Engineer: The target is a flavodoxin from Anaerovibrio: MMMGKALVAYFSVGQETAKVAKMVAGVEHADLFEIVPSVPYKPGDMEWLSKTSRVTIEQKDYFCRPKMAVPLANAGDYDTIFFGFPIWMFDAPKIIYTFLESFSLQGKTLVPFATSGGSGRRETEKKLQEYFRDKPVKLLPLFELNGMSRQDVFDWHKKLVF

The starting binder is a nanobody: EVKLVESGGGLVQPGGSLRLSCAASGFTSDPLYMAWYRQTPGKQRDLVADIDDGGPPLYGDSVKGRFTISRDNTKNTVYLQMNSLKPEDTAVYYCTALGDQPGLRGLLLNSWGQGTQVTVSS

Computed backbone of the complex, before any changes:
């Protein structure tokens, strides 16, 4: 039995994470929130082989928290939060942590998902588990949903155990 | 204010057909998804069908091949054509829409109508 509402939040630079997040929101009857950085990422920012690209600098800084353009309204209404992202350098993009730190997590069930084709999933899951270790949340496994059709997402959602 | 108004419910014999309509208003842009759910007494609401703005519709397992969802974006209206109705299809049918609303930047809300009763019995 679900006592509160569900939210799907996502960060996407291209369309792949956004597409999957919209499918998840549909099958979960959830509200949908786009996590938008106040300073948008540009193609040059995402040169992961560059030591000086914005993504490389941000992801190597443990404390980096890029600013969100718009806060989540009514965060207290949601008992379950799905949050989706591309995997960047074996972690969630740092703006995901900005989002997670922008409201009370107490008592929530958190369902992370990634759209990166599986590369870095286990390492990213470990970082999320470590981040949430002492927080009052229920964290589900990091799910890889890249490339799923709407039917695939529907079949996946039926197998979820909360 | 977002408003969803269902119509087309009623009493029908087994094997019969009904067509449900849902008109949506109050969204600042076209809803991302529109869907039909149904609820029988004592049970959770179950997905019947949903439709987005370009992909094939999604159907619940128990209605595949019998029900067809369609959408008219010029009227922000979704339809559910229900054929080969069975007593098990008896339920309140709810229209839903996921869309933006005035004053809630960045957040799309899943809105629900009041429901329309469909009863399948001889």
């Amino acid at each position: 039995m679900m006592m509160g509402k569900a939210l799907v939040a996502y960060f996407s630079v291209g369309q792949e994470t956004a597409k999957v997040a919209k499918m998840v929101a549909g099958v979960e009857h959830a509200d949908l929130f786009e996590i938008v950085p106040s300073v948008p990422y540009k193609p040059g920012d995402m040169e992961w082989l560059s030591k000086t690209s914005r993504v490389t600098i941000e992801q190597k800084d443990y404390f980096c928290r890029p600013k969100m353009a718009v806060p989540l309204a009514n965060a207290g209404d949601y008992d379950t939060i799905f949050f989706g992202f591309p995997i960047w350098m074996f972690d969630a993009p740092k703006i995901i942590y900005t989002f997670l730190e922008s409201f009370s997590l107490q008592g929530k069930t958190l369902v992370p998902f990634a759209t990166s084709g599986g590369s870095g999933r286990r390492e990213t899951e470990k970082k999320l588990q470590e981040y949430f270790r002492d927080k009052p949340v229920k964290l589900l496994p990091l799910f890889e949903l890249n490339g799923m059709s709407r039917q695939d997402v529907f079949d996946w959602h039926k197998k979820l155990v909360f | 204010e977002v408003k969803l108004v269902e119509s087309g419910g009623g009493l029908v014999q087994p094997g019969g057909s009904l067509r449900l309509s849902c008109a949506a208003s109050g969204f600042t842009s076209d809803p991302l998804y529109m869907a039909w759910y149904r609820q029988t007494p004592g049970k959770q609401r179950d997905l019947v069908a949903d439709i987005d703005d370009g992909g094939p519709p999604l159907y619940g397992d128990s209605v595949k091949g019998r029900f067809t969802i369609s959408r008219d974006n010029t009227k922000n209206t979704v339809y559910l054509q229900m054929n080969s109705l069975k007593p098990e299809d008896t339920a309140v049918y709810y229209c839903t829409a996921l869309g933006d609303q005035p004053g809630l930047r960045g957040l799309l809300l899943n809105s629900w109508g009041q429901g329309t009763q469909v009863t399948v019995s001889s």

Where does it sit?

Analyst: Its CDR3 loop runs along the target's strand from D31 to E34 and reaches H29. CDR1 meets the target helix carrying K22, while CDR2 and nearby framework face the helix carrying R150 and F154. All structures and outcomes here are computed predictions, untested by experiment. Numbering is sequential along each chain and follows no antibody scheme.

Engineer: The first step edits the binder with Y33F, G55F and R105D. Y33 touches target K22 and hydrogen-bonds to the backbone of K22 and M23, G55 grazes target R150, and R105 rests on target V70. What happens?

Analyst: The predicted effect is negative, so the start remains the current lead. F33, F55 and D105 lie against target G26, R150 and V70, respectively. Losing the tyrosine's hydrogen bonds may contribute, but the three edits cannot be separated.

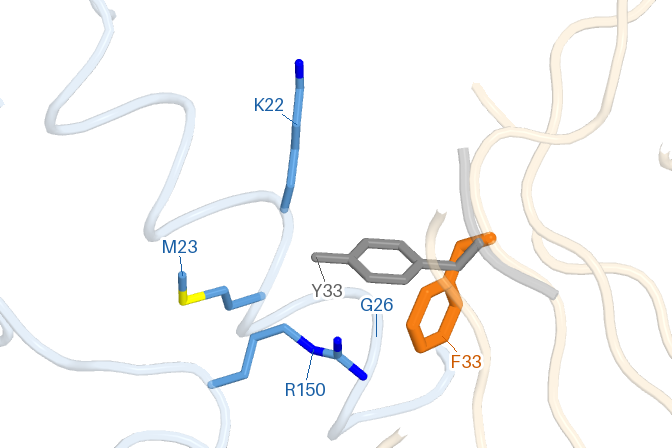
Y33F is shown with the old side chain gray, the new one orange, and target K22, M23, G26 and R150 blue. Here and below, any dashes link polar atoms that lie close in one sampled model; only those that persist from model to model count as bonds in the text.

Engineer: What about N110P? N110 touches target H29 and hydrogen-bonds to its backbone, while its own backbone bonds to target D31.

Analyst: That is a far poorer predicted binder, with no reliable placement on the target. Proline lacks a backbone NH, so it probably breaks the bond to D31 and may distort the loop.

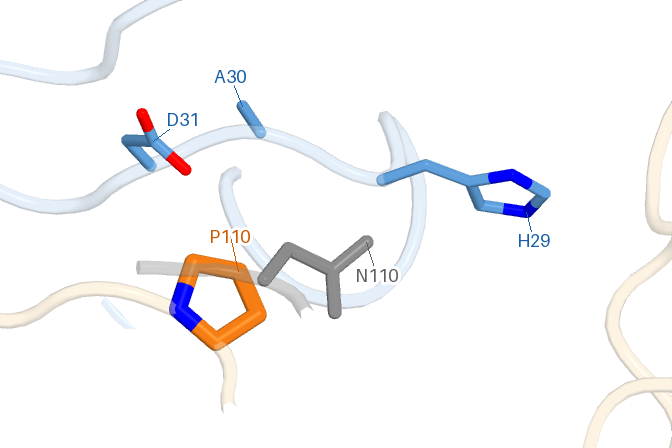
N110P is shown with target H29, A30 and D31.

Engineer: And L104R with G106N? L104 only brushes target A73 and N74, and G106 shares a backbone hydrogen bond with target E34.

Analyst: The prediction is about level, and neither edit is kept. R104 stays peripheral. N106 retains the backbone bond, adds a side-chain bond to E34's backbone, and touches target F33 and V70. Binder L98 loses contact with target L32, which may offset those additions.

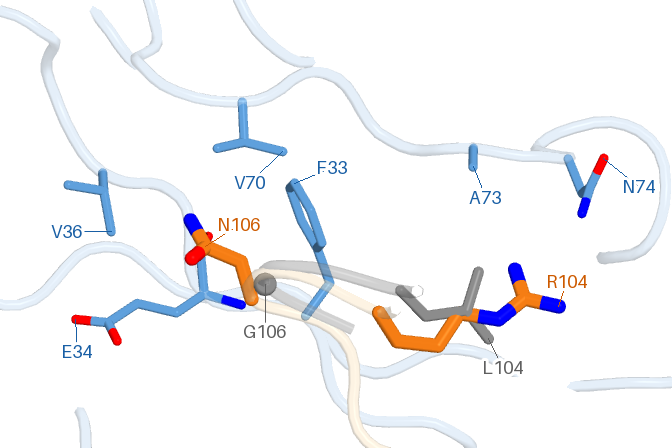
G106N and L104R appear with target F33, E34, V70, A73 and N74.

Engineer: Suppose that same marginal leucine changes alone, as L104W?

Analyst: The predicted effect is neutral, so leucine stays. Tryptophan does settle against target A73 and N74, which suggests that covering this loop is worth little.

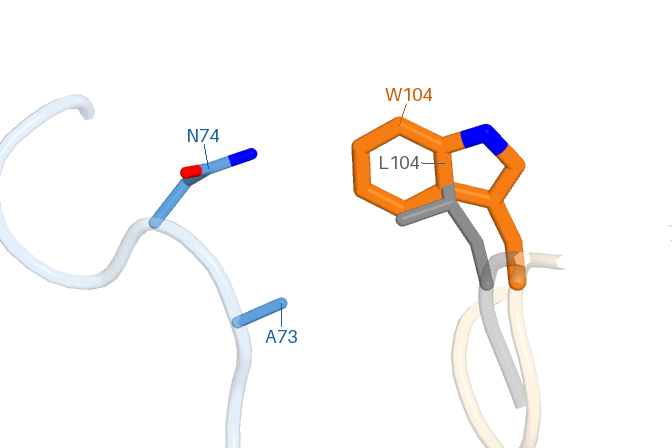
L104W is drawn beside target A73 and N74.

Engineer: Next come L98V, G106R and N110Q. L98 leans on target L32, G106 bonds to target E34, and N110 to target H29 and D31.

Analyst: Predicted binding falls sharply. R106 forms a salt bridge with target E34, but the shorter V98 leaves target L32, and Q110 shifts its side-chain bond to the backbone of target A30. Binder D61 also loses its salt bridge to target K158. These disruptions may outweigh the new charge pair, though no single edit can be blamed.

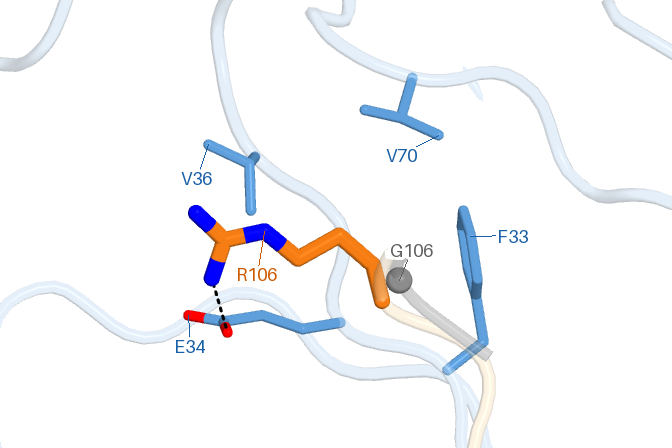
G106R is shown with target F33, E34, V36 and V70.

Engineer: How does L109Y fare? The leucine lies against target D31.

Analyst: It gives a poorer predicted binder. Tyrosine only skims target D31 and N74, so the larger ring may fit this spot less well.

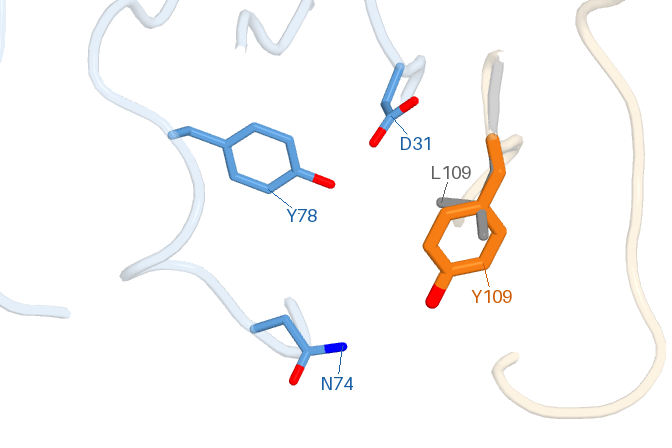
L109Y appears with target D31, N74 and Y78.

Engineer: Now take Q101V with G106N. Q101 has no lasting target contact, and G106 has just its backbone bond to target E34.

Analyst: The predicted effect is positive, and this becomes the current lead. N106 again adds a bond to E34's backbone and contacts with target F33 and V70, while V101 makes no steady contact. Binder Y37 loses its bond to target H29, and L109 eases off target D31. Asparagine plausibly helps, but it gives no net gain alongside L104R, so the accompanying edit seems to matter.

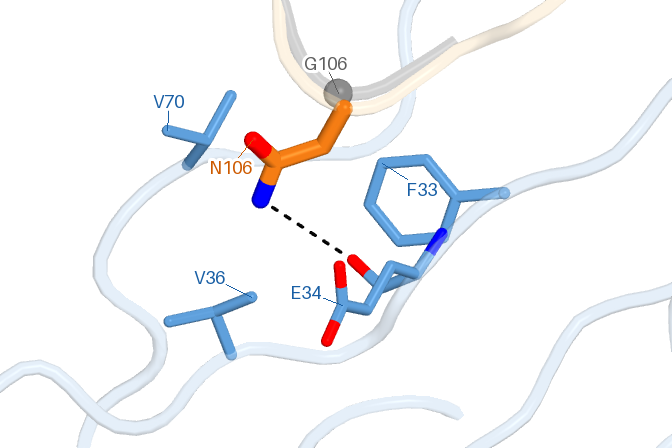
G106N is drawn with target F33, E34, V36 and V70.

Engineer: From there, what do Y33F, G55R and N106G do? Y33 now rests on target G26, G55 grazes target R150, and N106 has the contacts just described.

Analyst: They weaken predicted binding. F33 still meets G26, R55 hardly reaches the target, and G106 keeps only the backbone bond. Removing the asparagine's contacts is a likely cost, although Y33F and G55R could contribute.

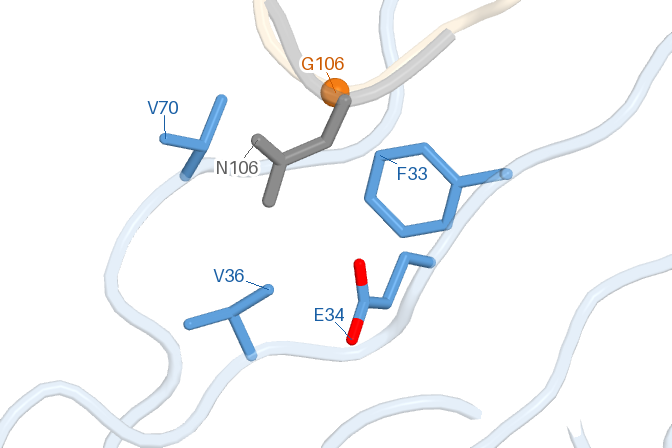
N106G is shown with target F33, E34, V36 and V70.

Engineer: What of N110A? In the current lead, N110 touches target H29 and bonds through its backbone to target D31.

Analyst: The prediction hardly moves, and asparagine stays. A110 sits against target A30 and preserves the D31 bond, while binder Y37 regains its bond to H29. The backbone here appears to matter more than the side-chain amide.

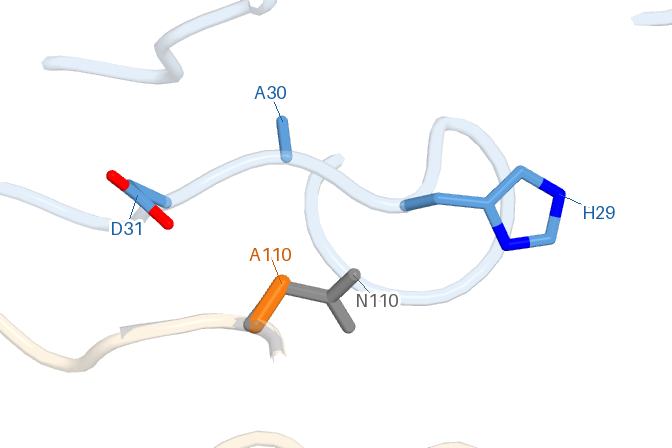
N110A appears beside target H29, A30 and D31.

Engineer: The next step combines R105W, N106M and L108N. R105 touches target V70, and N106 target F33, E34 and V70. L108 both lies against target L32 and pairs with its backbone.

Analyst: The predicted effect is strongly negative. No dependable pose emerges, so there are no new contacts to read. Making position 108 polar and removing the amide at 106 could undermine the pairing with the target strand, but the cause is unresolved.

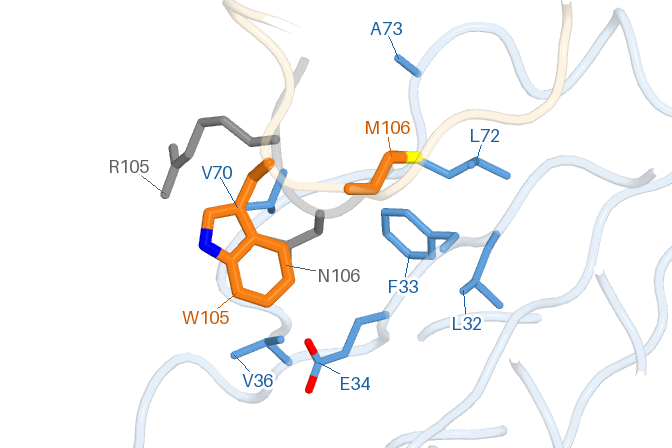
N106M and R105W are laid onto the earlier design's pose, near target L32, F33, E34 and V70.

Engineer: And T28A, P56S and N110P? T28 has no regular target contact, P56's backbone bonds to target R150, and N110 meets target H29 and D31.

Analyst: This is a much poorer predicted binder. A28 remains uninvolved and S56 keeps the R150 bond. P110 touches target H29, A30 and D31 but lacks the hydrogen bond, and binder L98 leaves target L32. Proline is the main suspect, given its effect alone.

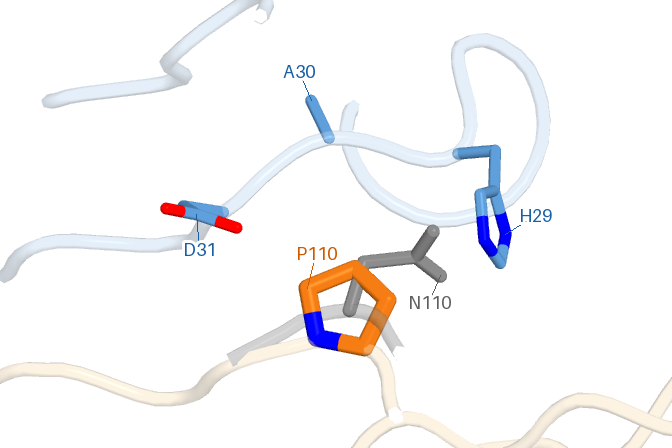
N110P is drawn with target H29, A30 and D31.

Engineer: What does D30P do? This CDR1 aspartate has no steady contact with the target.

Analyst: It improves predicted binding and joins the current lead. P30 makes no steady contact either, though binder Y37 recovers its bond to target H29. Direct contacts don't explain the gain; proline may restrict CDR1 to a suitable shape.

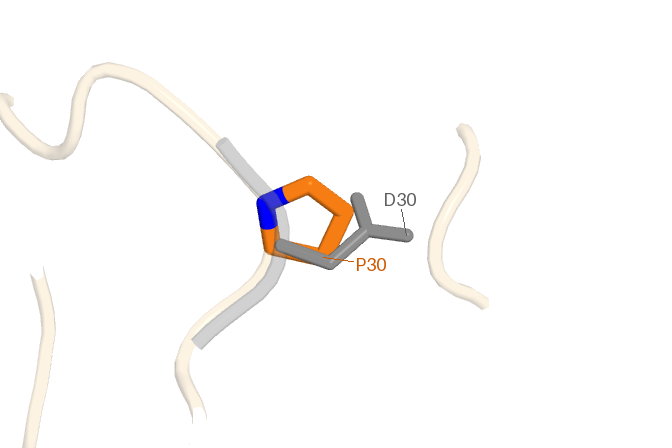
D30P is shown with no target residue close enough to draw.

Engineer: How does N110A behave on this background, where N110 bonds to both target H29's backbone and target D31?

Analyst: Again the predicted effect is neutral, and the edit is not kept. Alanine gives up the H29 bond but touches target H29 and A30 and keeps the backbone bond to D31, supporting the idea that the amide is dispensable.

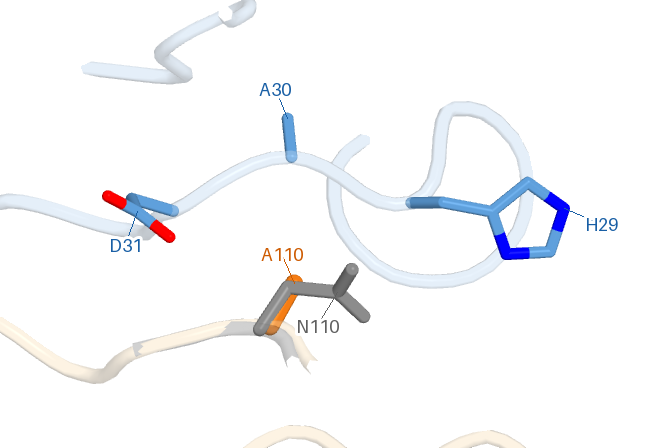
N110A is shown with target H29, A30 and D31.

Engineer: Consider D50W with L109N. D50 forms a salt bridge with target R150, and L109 now only brushes target D31.

Analyst: Predicted binding drops a long way. W50 lies on target G26 with the salt bridge gone, and N109 scarcely reaches target K5 and D31. Binder Y37 loses its H29 bond, and L58 leaves target Q151. Trading a charge pair for a bulky ring probably unsettles the interface, though L109N may share the blame.

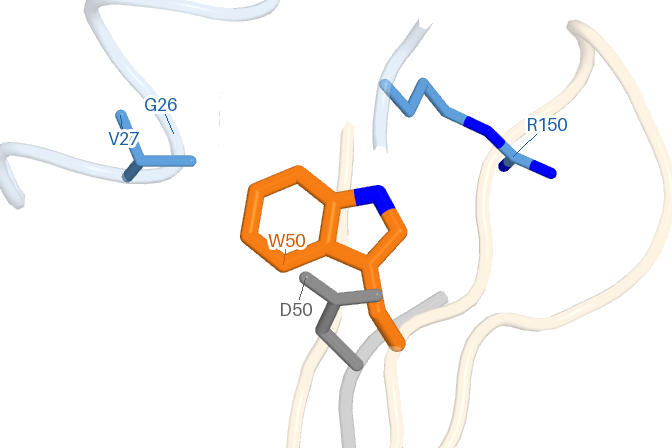
D50W appears with target G26, V27 and R150.

Engineer: What about D52Y, P56S and P57Q? All three face target R150: D52 touches it and forms a salt bridge, P56 bonds through its backbone, and P57 grazes it.

Analyst: The result is a better predicted binder, and all three enter the current lead. Y52 lies against target R150 and K22 and hydrogen-bonds to K22's backbone. S56 bonds to R150, Q57 stays marginal, and binder L58 trades contact with R150 for target F154. Tyrosine may help by spanning both helices while binder D50 still pairs with the arginine, but the gain belongs to the set.

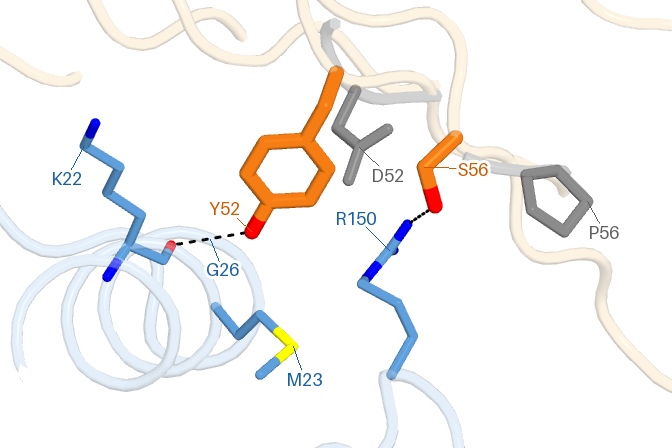
D52Y and P56S are drawn with target K22, M23, G26 and R150.

Engineer: Then D50G, S56D and L109F? D50 and S56 both engage target R150, and L109 is back against target D31.

Analyst: Together their predicted effect is negative. G50 loses steady contact, D56 takes over the salt bridge, and F109 only skims target K5 and D31. Binder Y37 and N110 lose their bonds to target H29, with Y37 turning to the backbone of target G26 and V27. The relocated acid may be an imperfect substitute, or the ring at 109 may fit poorly, as tyrosine seems to.

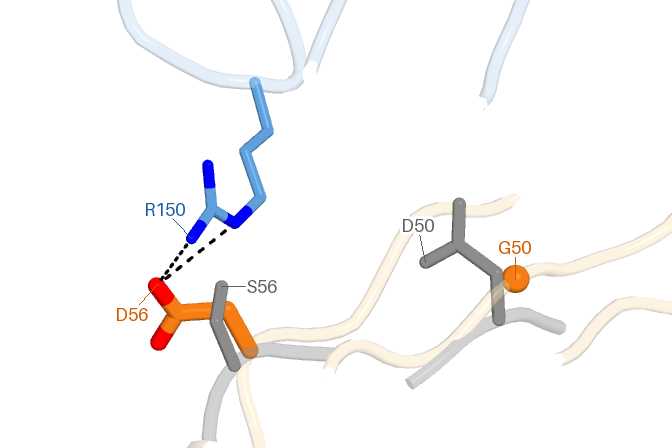
S56D and D50G are shown beside target R150.

Engineer: And Y52D, L109R and N110A? Y52 spans target K22 and R150, L109 touches target D31, and N110 bonds to target H29 and D31.

Analyst: Predicted binding is weaker, so the current lead stands. D52 hardly reaches R150. R109 forms a salt bridge with D31 but sits near the like charge of target K5, and A110 keeps its backbone bond. Since N110A alone is neutral on earlier leads, the lost tyrosine contacts or the repulsion are likelier causes.

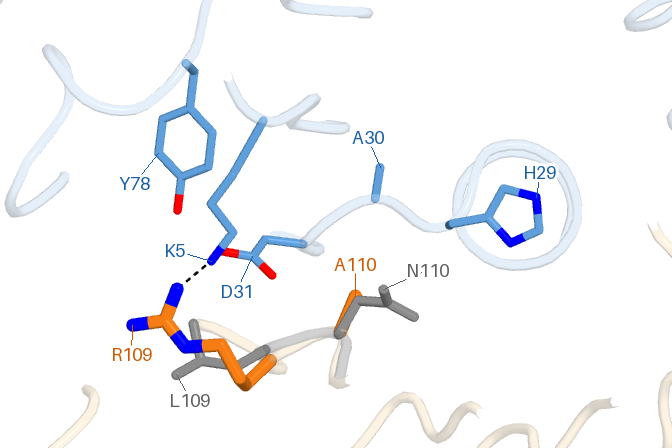
N110A and L109R appear with target K5, H29, A30 and D31.

Engineer: Which design comes out best overall?

Analyst: The one carrying D30P, D52Y, P56S, P57Q, Q101V and G106N. It is a far better predicted binder than the start, with a confidently modelled interface: EVKLVESGGGLVQPGGSLRLSCAASGFTSPPLYMAWYRQTPGKQRDLVADIYDGGSQLYGDSVKGRFTISRDNTKNTVYLQMNSLKPEDTAVYYCTALGDVPGLRNLLLNSWGQGTQVTVSS

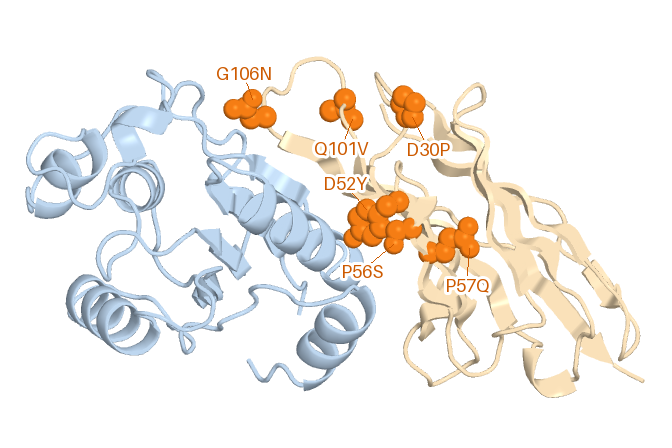
The final complex shows the target in pale blue and the binder in pale orange, with side chains that differ from the start as orange spheres.

Engineer: So what does this target want from a binder?

Analyst: The predictions favor a CDR3 whose backbone bonds to the target strand, with binder positions 106, 108 and 110 meeting target E34, L32 and D31. Asparagine suits 106, where it adds a hydrogen bond, and leucines at 98, 107, 108 and 109 cover the strand. Position 110 accepts asparagine or alanine.

At the helices, they favor an acid at binder position 50 for target R150, with tyrosine at 52 and serine at 56, though that support comes from combined edits. Binder L47 and L58 cover target F154, and Y37 bonds to target H29. Proline is favored at binder position 30, outside the interface.

The clearest things to avoid are proline at 110 and tyrosine at 109. Combinations that remove D50, replace Y33, shorten L98 or make L108 polar also have weaker predicted binding, and extra bulk at 104 adds contact without a predicted benefit.